Reading an antibody interface on a MazG-like protein

A tryptophan at the very end of the chain is the most distinctive residue of this site, which otherwise consists of helices and loops rich in acidic side chains. The target belongs to the MazG-like nucleotide pyrophosphohydrolase family, and the binder is an antibody Fv with a heavy chain (HC) and a light chain (LC). All structures and outcomes here are computed predictions, and none has been checked by experiment.

Target: MAVRPTEKWRHDADVLWRRPEPLLELIDEAFGAFEGEVAGLGEDPDDEKVFDVIRRVVVELNVLDQEHGAAFDEVDRADLCAYIEEVLTEHGIDLPALAERRGIKPSEITDEWREW

Starting design: VH: EVQLQQSGAELVKPGASVKLSCKASGYTLSIYQTYWVKQRPGQGPEWIGEINTKRDRIKFNEKFKSKATLTVDKSSSTAYIQLSSLTSEDSAVYYCSSLVYDEETGDPLRYWGQGTTLTVSS VL: DVVMTQTPKFLLVSAGDRVTITCKASQSVFRAVAWYQQKPGQSPKLLIYYASKRYTGVPDRFTGSGYGTDFTFTISAVQAEDLAVYFCQQKLNQTKTFGGGTKLEIK

Predicted starting complex, target first:
Amino acid sequence: MAVRPTEKWRHDADVLWRRPEPLLELIDEAFGAFEGEVAGLGEDPDDEKVFDVIRRVVVELNVLDQEHGAAFDEVDRADLCAYIEEVLTEHGIDLPALAERRGIKPSEITDEWREW
Amino acid sequence: EVQLQQSGAELVKPGASVKLSCKASGYTLSIYQTYWVKQRPGQGPEWIGEINTKRDRIKFNEKFKSKATLTVDKSSSTAYIQLSSLTSEDSAVYYCSSLVYDEETGDPLRYWGQGTTLTVSS
Amino acid sequence: DVVMTQTPKFLLVSAGDRVTITCKASQSVFRAVAWYQQKPGQSPKLLIYYASKRYTGVPDRFTGSGYGTDFTFTISAVQAEDLAVYFCQQKLNQTKTFGGGTKLEIK
């Protein structure tokens, strides 16, 4: 089971000063919604439905980043993107195939909507 | 105490440009994002755009993209909005607002300037 | 562009009354809604962000809720100092649209 980046961040003293608990709680709420939506996709979901779920969590993270004055750095971005990919893969989504059908790299599944 | 101090009222002629300032006062706080709002009498505010110095990024409401230019002078902690090709429609109060991270509470702190009244009169 | 339809436009209430203001977005803005208070002659003040989070120092009588297109702002027991115009704002897209406002007056 994938571990949320917020769990890692809460235990990292070098980062705690920059990521206050109110922000972490809101990120956890966004990921909870995302996890529920991924679990609800069922077997063999349409690509469009998968990308809609990705879009929703990315856009919510856009808002949280903006509200906290550009909170996410490059390491945070990598952690967040990796987690999104892990959740999808754990629920049977073939990310390489999904990305190929869209004409993108698997590492780019968030890029269209991501502002962080 | 952190305060955003905006420049004084302006009376300008149509066709001119004007540059309004918003100066942050206070120590040890980092201003990461400043945005500007236009408000005509008896109307709701309109968001003009923002400048984010952490990401070196400027975003605009499309309505204002050709009207406004946003800059920041980091050494003086002063944000600026320049409004060009002024018309009577640009007469309004202009507010700046900055989101600042408070390291002690962990909450974002949003500060507002007092507003600058711009009057464009022929 | 996202339109924010705010209702009602005007409220006249007594101190202690419960006030409810709604905003309806023309398309989903998820939780990207803020609520502001603007007293006469003053700049707007942020009360609620991310649909339901109270900004620092905001009394707990002010609450917000909603997701998607339907958002509610509530003052549980209105006080005389709450006389103001209240605005919602969507913060999802670049227009950052404000609602039309609700003028609250106290008898």
């Amino acid at each position: 089971m994938a571990v949320r980046p917020t769990e890692k961040w809460r235990h990292d003293a070098d980062v705690l000063w920059r990521r206050p608990e109110p922000l972490l709680e809101l990120i956890d709420e966004a990921f909870g919604a995302f996890e529920g939506e991924v679990a609800g996709l069922g077997e063999d979901p349409d690509d469009e439905k998968v990308f809609d779920v990705i879009r929703r969590v990315v856009v919510e993270l856009n808002v949280l980043d903006q509200e906290h004055g550009a909170a996410f750095d490059e390491v945070d971005r990598a952690d967040l993107c990796a987690y999104i990919e892990e959740v999808l893969t754990e629920h049977g989504i073939d990310l390489p195939a999904l990305a190929e059908r869209r004409g993108i790299k698997p590492s780019e599944i968030t890029d269209e909507w991501r502002e962080w | 105490e952190v305060q955003l101090q905006q420049s004084g009222a302006e009376l300008v002629k149509p066709g001119a440009s004007v540059k309004l300032s918003c100066k942050a006062s206070g120590y040890t706080l980092s201003i990461y994002q400043t945005y500007w709002v236009k408000q005509r009498p008896g109307q709701g505010p309109e968001w003009i755009g923002e400048i984010n110095t952490k990401r070196d990024r400027i975003k605009f409401n499309e309505k204002f993209k050709s009207k406004a230019t946003l800059t920041v002078d980091k050494s003086s902690s002063t944000a600026y909005i320049q409004l060009s090709s002024l018309t009577s429609e640009d007469s309004a109060v202009y507010y700046c607002s900055s989101l600042v991270y408070d390291e002690e509470t962990g909450d974002p702190l949003r500060y507002w300037g007092q507003g600058t009244t711009l009057t464009v009169s022929s | 562009d996202v339109v924010m339809t705010q209702t009602p436009k005007f409220l006249l209430v007594s101190a202690g009354d419960r006030v409810t203001i709604t905003c309806k977005a023309s398309q989903s803005v998820f939780r990207a809604v803020a609520w502001y208070q603007q007293k006469p002659g003053q700049s707007p003040k942020l009360l609620i962000y991310y649909a339901s989070k109270r900004y620092t120092g905001v009394p707990d009588r002010f609450t917000g809720s909603g997701y998607g297109t339907d958002f509610t702002f509530t003052i549980s027991a209105v006080q005389a100092e709450d006389l103001a115009v209240y605005f919602c704002q969507q913060k999802l897209n670049q227009t950052k649209t404000f609602g039309g406002g609700t003028k609250l007056e106290i008898k």

Numbering is sequential along each chain and follows no antibody scheme. Binder residues carry HC or LC, and all others are the target's. At the start, HC R55 lies against that tryptophan, W116, and forms a salt bridge with D65, while the LC covers the helical surface around L26, V59 and V63. Each step makes one replacement in the current lead, initially the starting design.

In which direction does LC Y49M push predicted binding? Upward. The framework tyrosine rests against L26 and E67, whereas the methionine finds no lasting contact. HC E50 moves against Q66, and LC Y50 loses its hydrogen bond to E60. These contacts do not readily explain the gain, though a flexible side chain may let its neighbours settle better than a rigid ring does. The replacement is carried forward.

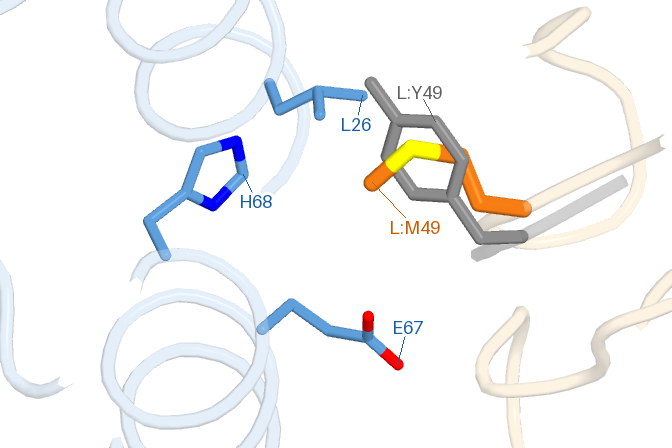
LC Y49M beside L26, E67 and H68, with the old side chain gray, the new one orange and target residues blue. Throughout, dashed lines are the polar contacts of just the one model drawn; some don't hold up in repeat predictions, and the text doesn't count them.

Does the HC D107N variant lose or gain modelled affinity? Neither. This CDR-H3 aspartate only grazes P20, and the neutral amide sits more firmly against it. The charge seems to matter little in this arrangement of the loop, and the aspartate stays.

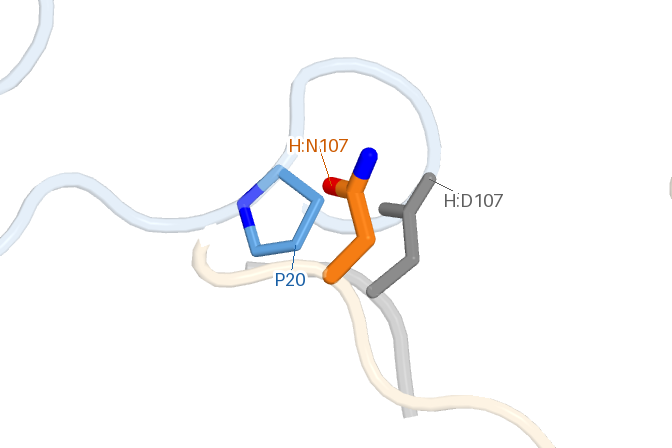
HC D107N beside P20.

Which way is HC P108Y predicted to shift affinity? Upward, by a large margin. The proline scarcely reaches H68, but the tyrosine lies against both H68 and G69. Nearby, HC D107 settles against P20 and HC L99 against E67, and HC R57 closes on E115, although HC Q33 and HC E50 lose hydrogen bonds to Q66. Glycine has no side chain, so it leaves exposed backbone that a flat ring can cover, which plausibly explains the gain. This variant becomes the current lead.

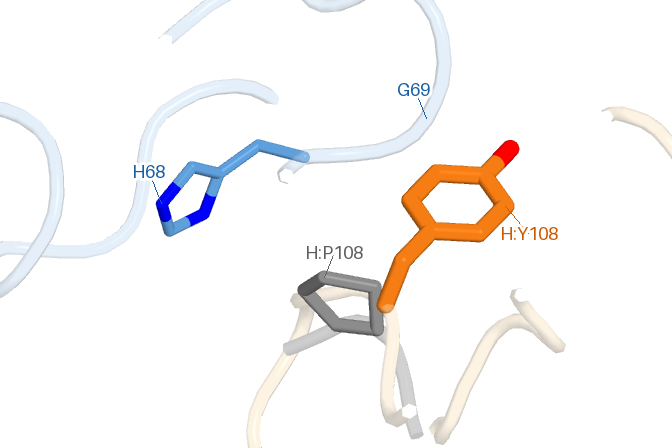
HC P108Y beside H68 and G69.

Does HC L99V show enhanced affinity in the prediction? No, diminished. Both side chains touch E67 from CDR-H3, but with valine the surroundings shift. HC Y32 and HC R55 pick up contacts, while the hold of HC K54 and HC R55 on A70 loosens and HC D107 loses a hydrogen bond to H68. The shorter, branched residue may support the loop less well, and leucine remains.

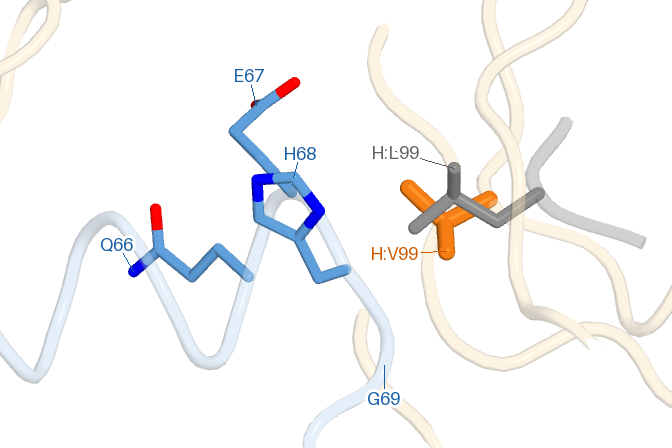
HC L99V beside Q66, E67, H68 and G69.

Is HC Y108F worth pursuing? Not for binding, which is predicted to be unchanged. Phenylalanine covers H68 and G69 just as tyrosine does, suggesting that the ring does the work and the hydroxyl is dispensable. The current lead keeps its tyrosine.

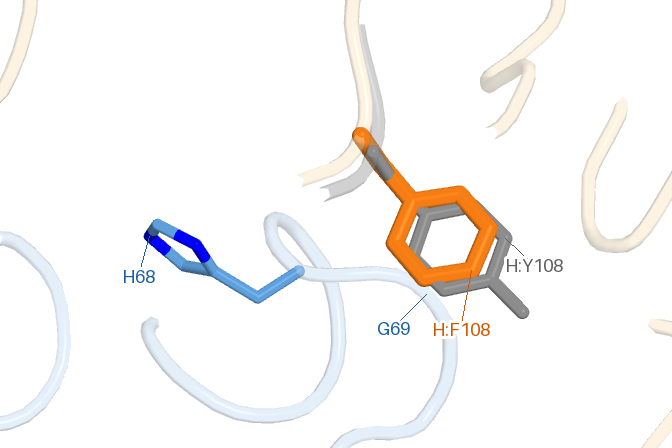
HC Y108F beside H68 and G69.

Where does HC D107S send computed binding? Sharply downward. In the current lead, the aspartate nestles against P20 and H68 and hydrogen-bonds to the histidine. Serine holds neither residue, and the salt bridge from HC R110 to E67 disappears too. It is probably too short to anchor this part of the loop, and it is dropped.

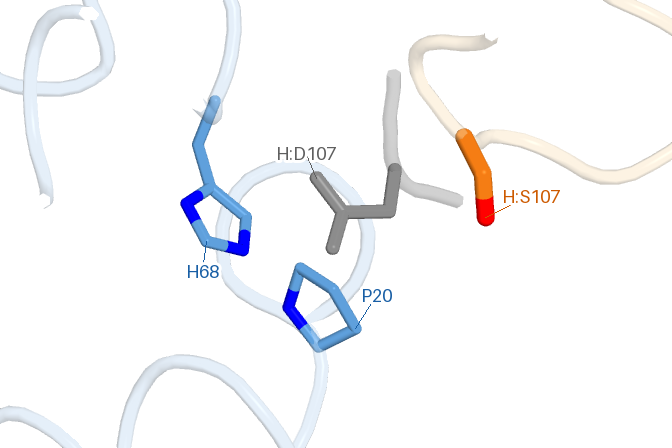
HC D107S beside P20 and H68.

Is HC Q33I expected to lose or gain affinity? It gains. By now this CDR-H1 glutamine merely brushes Q66 and E67, whereas isoleucine fits against Q66. The hydrogen bond to Q66 passes from LC K96 to HC E50. A polar side chain with no partner is costly to bury, so a nonpolar one that makes real contact may suit the space better. Isoleucine joins the current lead.

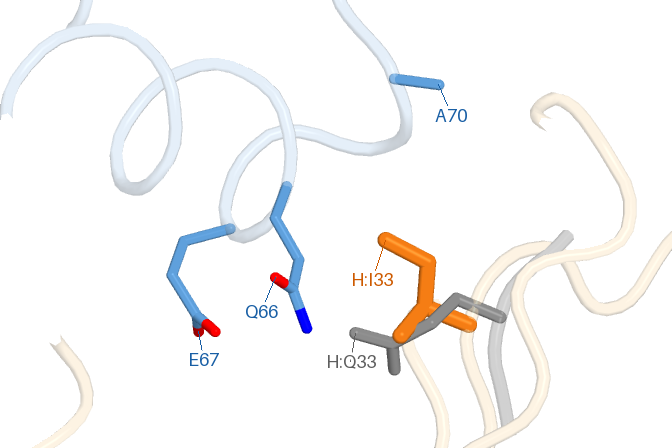
HC Q33I beside Q66, E67 and A70.

Which way does the reversal LC M49Y move predicted affinity? Steeply downward. The methionine has come to rest against E67, and tyrosine trades that contact for L26. LC F30 gains contacts and LC Y50 bonds to E60 again, but LC Y50 lets go of H68, LC R31 loses its bond to the L26 backbone, and LC K91 no longer lies snugly against E67. The ring seems to seat the LC less favorably, in agreement with the first step. Methionine stays.

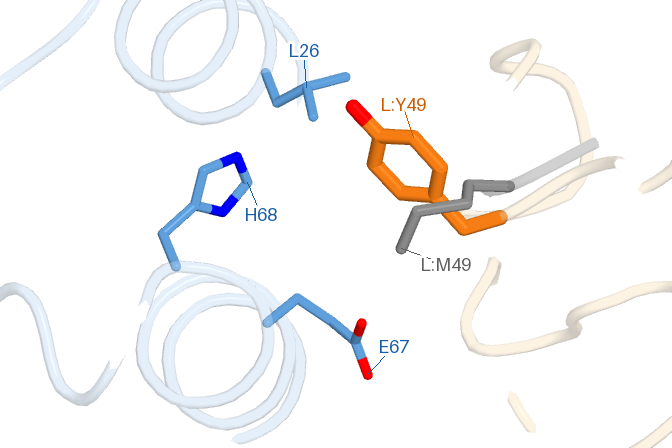
LC M49Y beside L26, E67 and H68.

Does LC K96R enhance modelled affinity? No, it is greatly diminished. The CDR-L3 lysine hardly meets Q66, while arginine hydrogen-bonds to it. HC K54 also gains a bond to the G69 backbone and LC Y50 reaches V63, but LC R31 loses its bond to the L26 backbone. The contacts do not account for so large a drop, though the bulkier head group may be hard to accommodate. Lysine is retained.

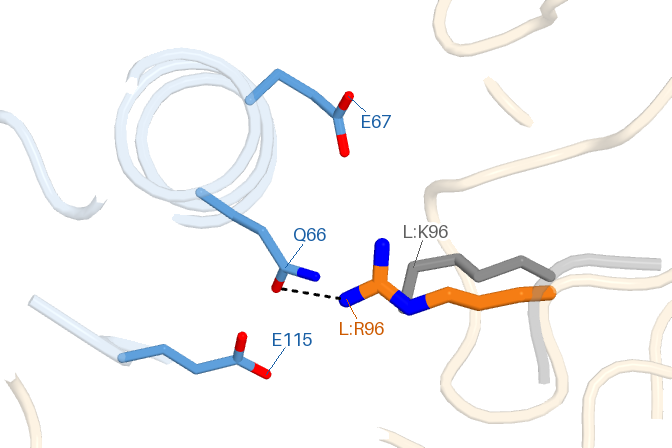
LC K96R beside Q66, E67 and E115.

Is HC D107N worth pursuing in the present background? No, it is predicted to bind worse. Asparagine gives up the aspartate's hold on H68 and only skims P20, and new contacts from LC Y50, LC Q94 and LC K96 do not make up for that. The same replacement was neutral before the aspartate engaged H68, so its cost appears to depend on the surrounding residues. The aspartate is kept.

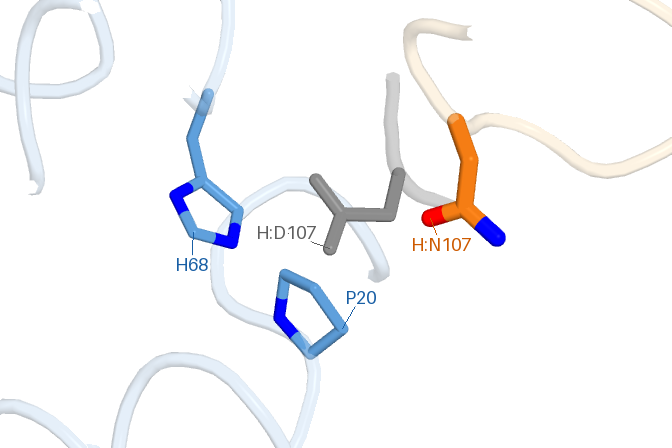
HC D107N beside P20 and H68.

In which direction does HC G106S push predicted binding? Nowhere; it stays about level. Glycine passes lightly by P20, and serine adds only a glancing approach to R18. This CDR-H3 position seems to lie at the rim, where a small side chain makes little difference. The current lead stands.

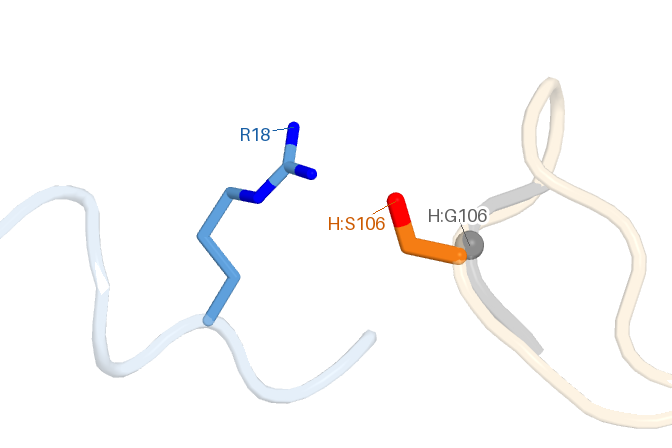
HC G106S beside R18.

Does HC Y32P lose or gain computed affinity? Neither, to any clear degree. The CDR-H1 tyrosine touched G69 at the start but now has no stable partner, and proline only just reaches G69. Removing a ring that is already idle apparently costs little, and the replacement is not adopted.

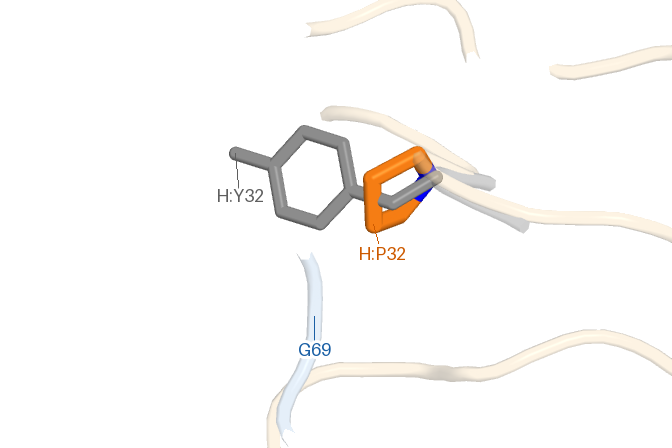
HC Y32P beside G69.

How is HC Y108I expected to shift affinity? Downward. Isoleucine keeps G69 but loses H68. HC D107 also slips from P20 and loses its bond to H68, and HC K54 releases the A70 backbone, with only a new contact between LC F30 and E60 in return. Since phenylalanine was tolerated, the position appears to need a broad ring and not just a hydrophobic group. Tyrosine remains.

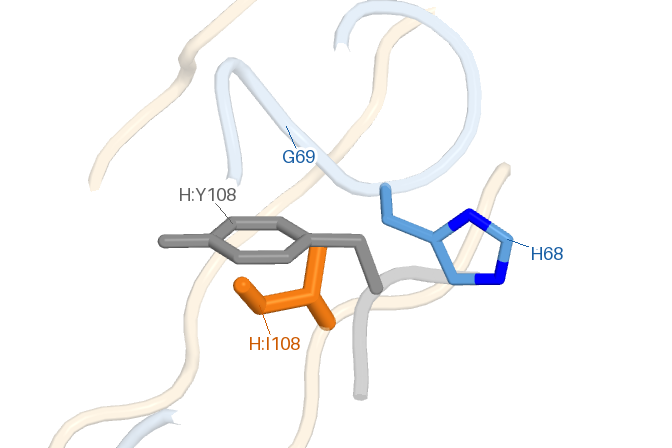
HC Y108I beside H68 and G69.

Does HC R110Y show enhanced predicted affinity? No, comparable. The CDR-H3 arginine forms a salt bridge with E67, and tyrosine instead leans against that glutamate and hydrogen-bonds to it. HC Y32 and HC Y35 gain bonds to Q66 and LC Y50 meets E67, while HC K54 and LC K91 each give up some contact. The exchanges seem to balance, and arginine stays.

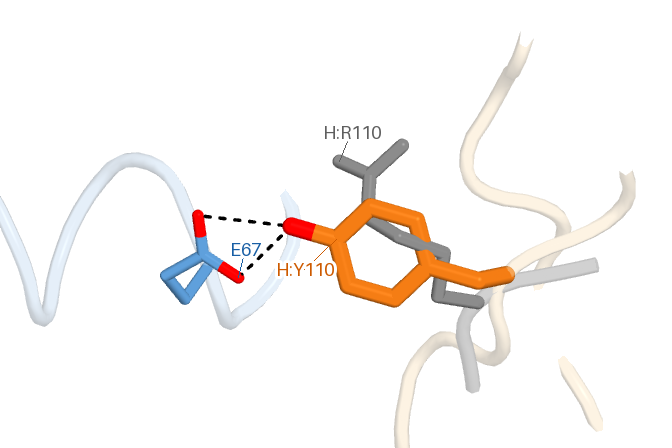
HC R110Y beside E67.

Is HC D107A worth pursuing? No, its modelled binding is worse. The methyl group cannot keep the aspartate's contacts with P20 and H68. HC K54 switches its backbone bond from A70 to G69, and LC Y50 and LC Q94 gain contacts. Like serine and asparagine, alanine fails to hold H68, a likely common cause, although the contacts leave it unclear why serine fares worst. Alanine is dropped.

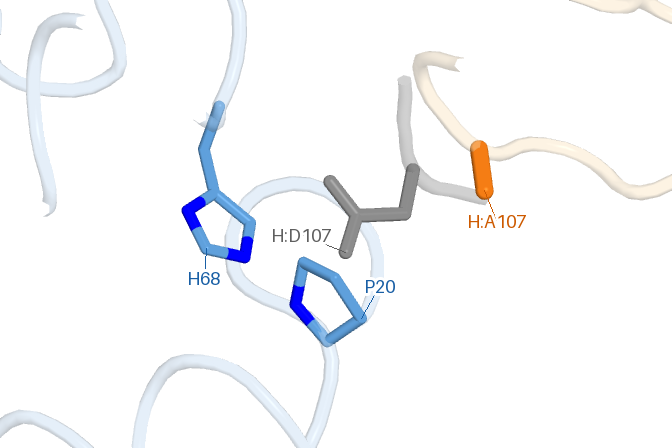
HC D107A beside P20 and H68.

The best design overall carries LC Y49M, HC P108Y and HC Q33I. It is predicted to bind far better than the start, with a confidently modelled interface.

Final design: VH: EVQLQQSGAELVKPGASVKLSCKASGYTLSIYITYWVKQRPGQGPEWIGEINTKRDRIKFNEKFKSKATLTVDKSSSTAYIQLSSLTSEDSAVYYCSSLVYDEETGDYLRYWGQGTTLTVSS VL: DVVMTQTPKFLLVSAGDRVTITCKASQSVFRAVAWYQQKPGQSPKLLIMYASKRYTGVPDRFTGSGYGTDFTFTISAVQAEDLAVYFCQQKLNQTKTFGGGTKLEIK

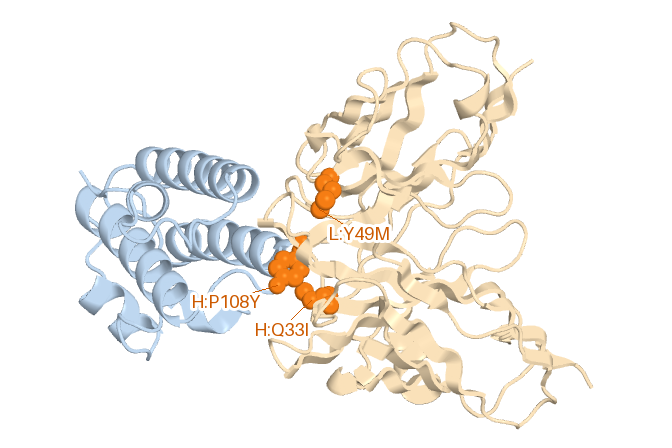
The whole final complex, with the target pale blue, the binder pale orange and the side chains that differ from the start as orange spheres.

The predictions favor a binder that grips the stretch from Q66 to G69. They call for an aromatic ring at HC 108 over H68 and G69, and an aspartate at HC 107 to hold P20 and H68. Isoleucine at HC 33 suits Q66, while leucine at HC 99 and methionine at LC 49 flank E67, which accepts either arginine or tyrosine from HC 110.

Around this core, basic residues meet the target's acids: HC R55 with D65, HC K59 with E115, LC K91 with E67, LC R31 with E29 and E60, and LC K53 with E29. LC A32, LC Y50 and LC L92 cover the hydrophobic V63, L26, L64 and V59. These positions were never varied, so their value is inferred from the structure alone.

The predictions argue against proline or isoleucine at HC 108, against serine, alanine or asparagine at HC 107 once it engages H68, and against valine at HC 99, tyrosine at LC 49 and arginine at LC 96. HC 32 and HC 106 tolerate the replacements tried without benefit. An added hydrogen bond is no guarantee of better predicted binding, so judge each replacement by what happens to its neighbours as well.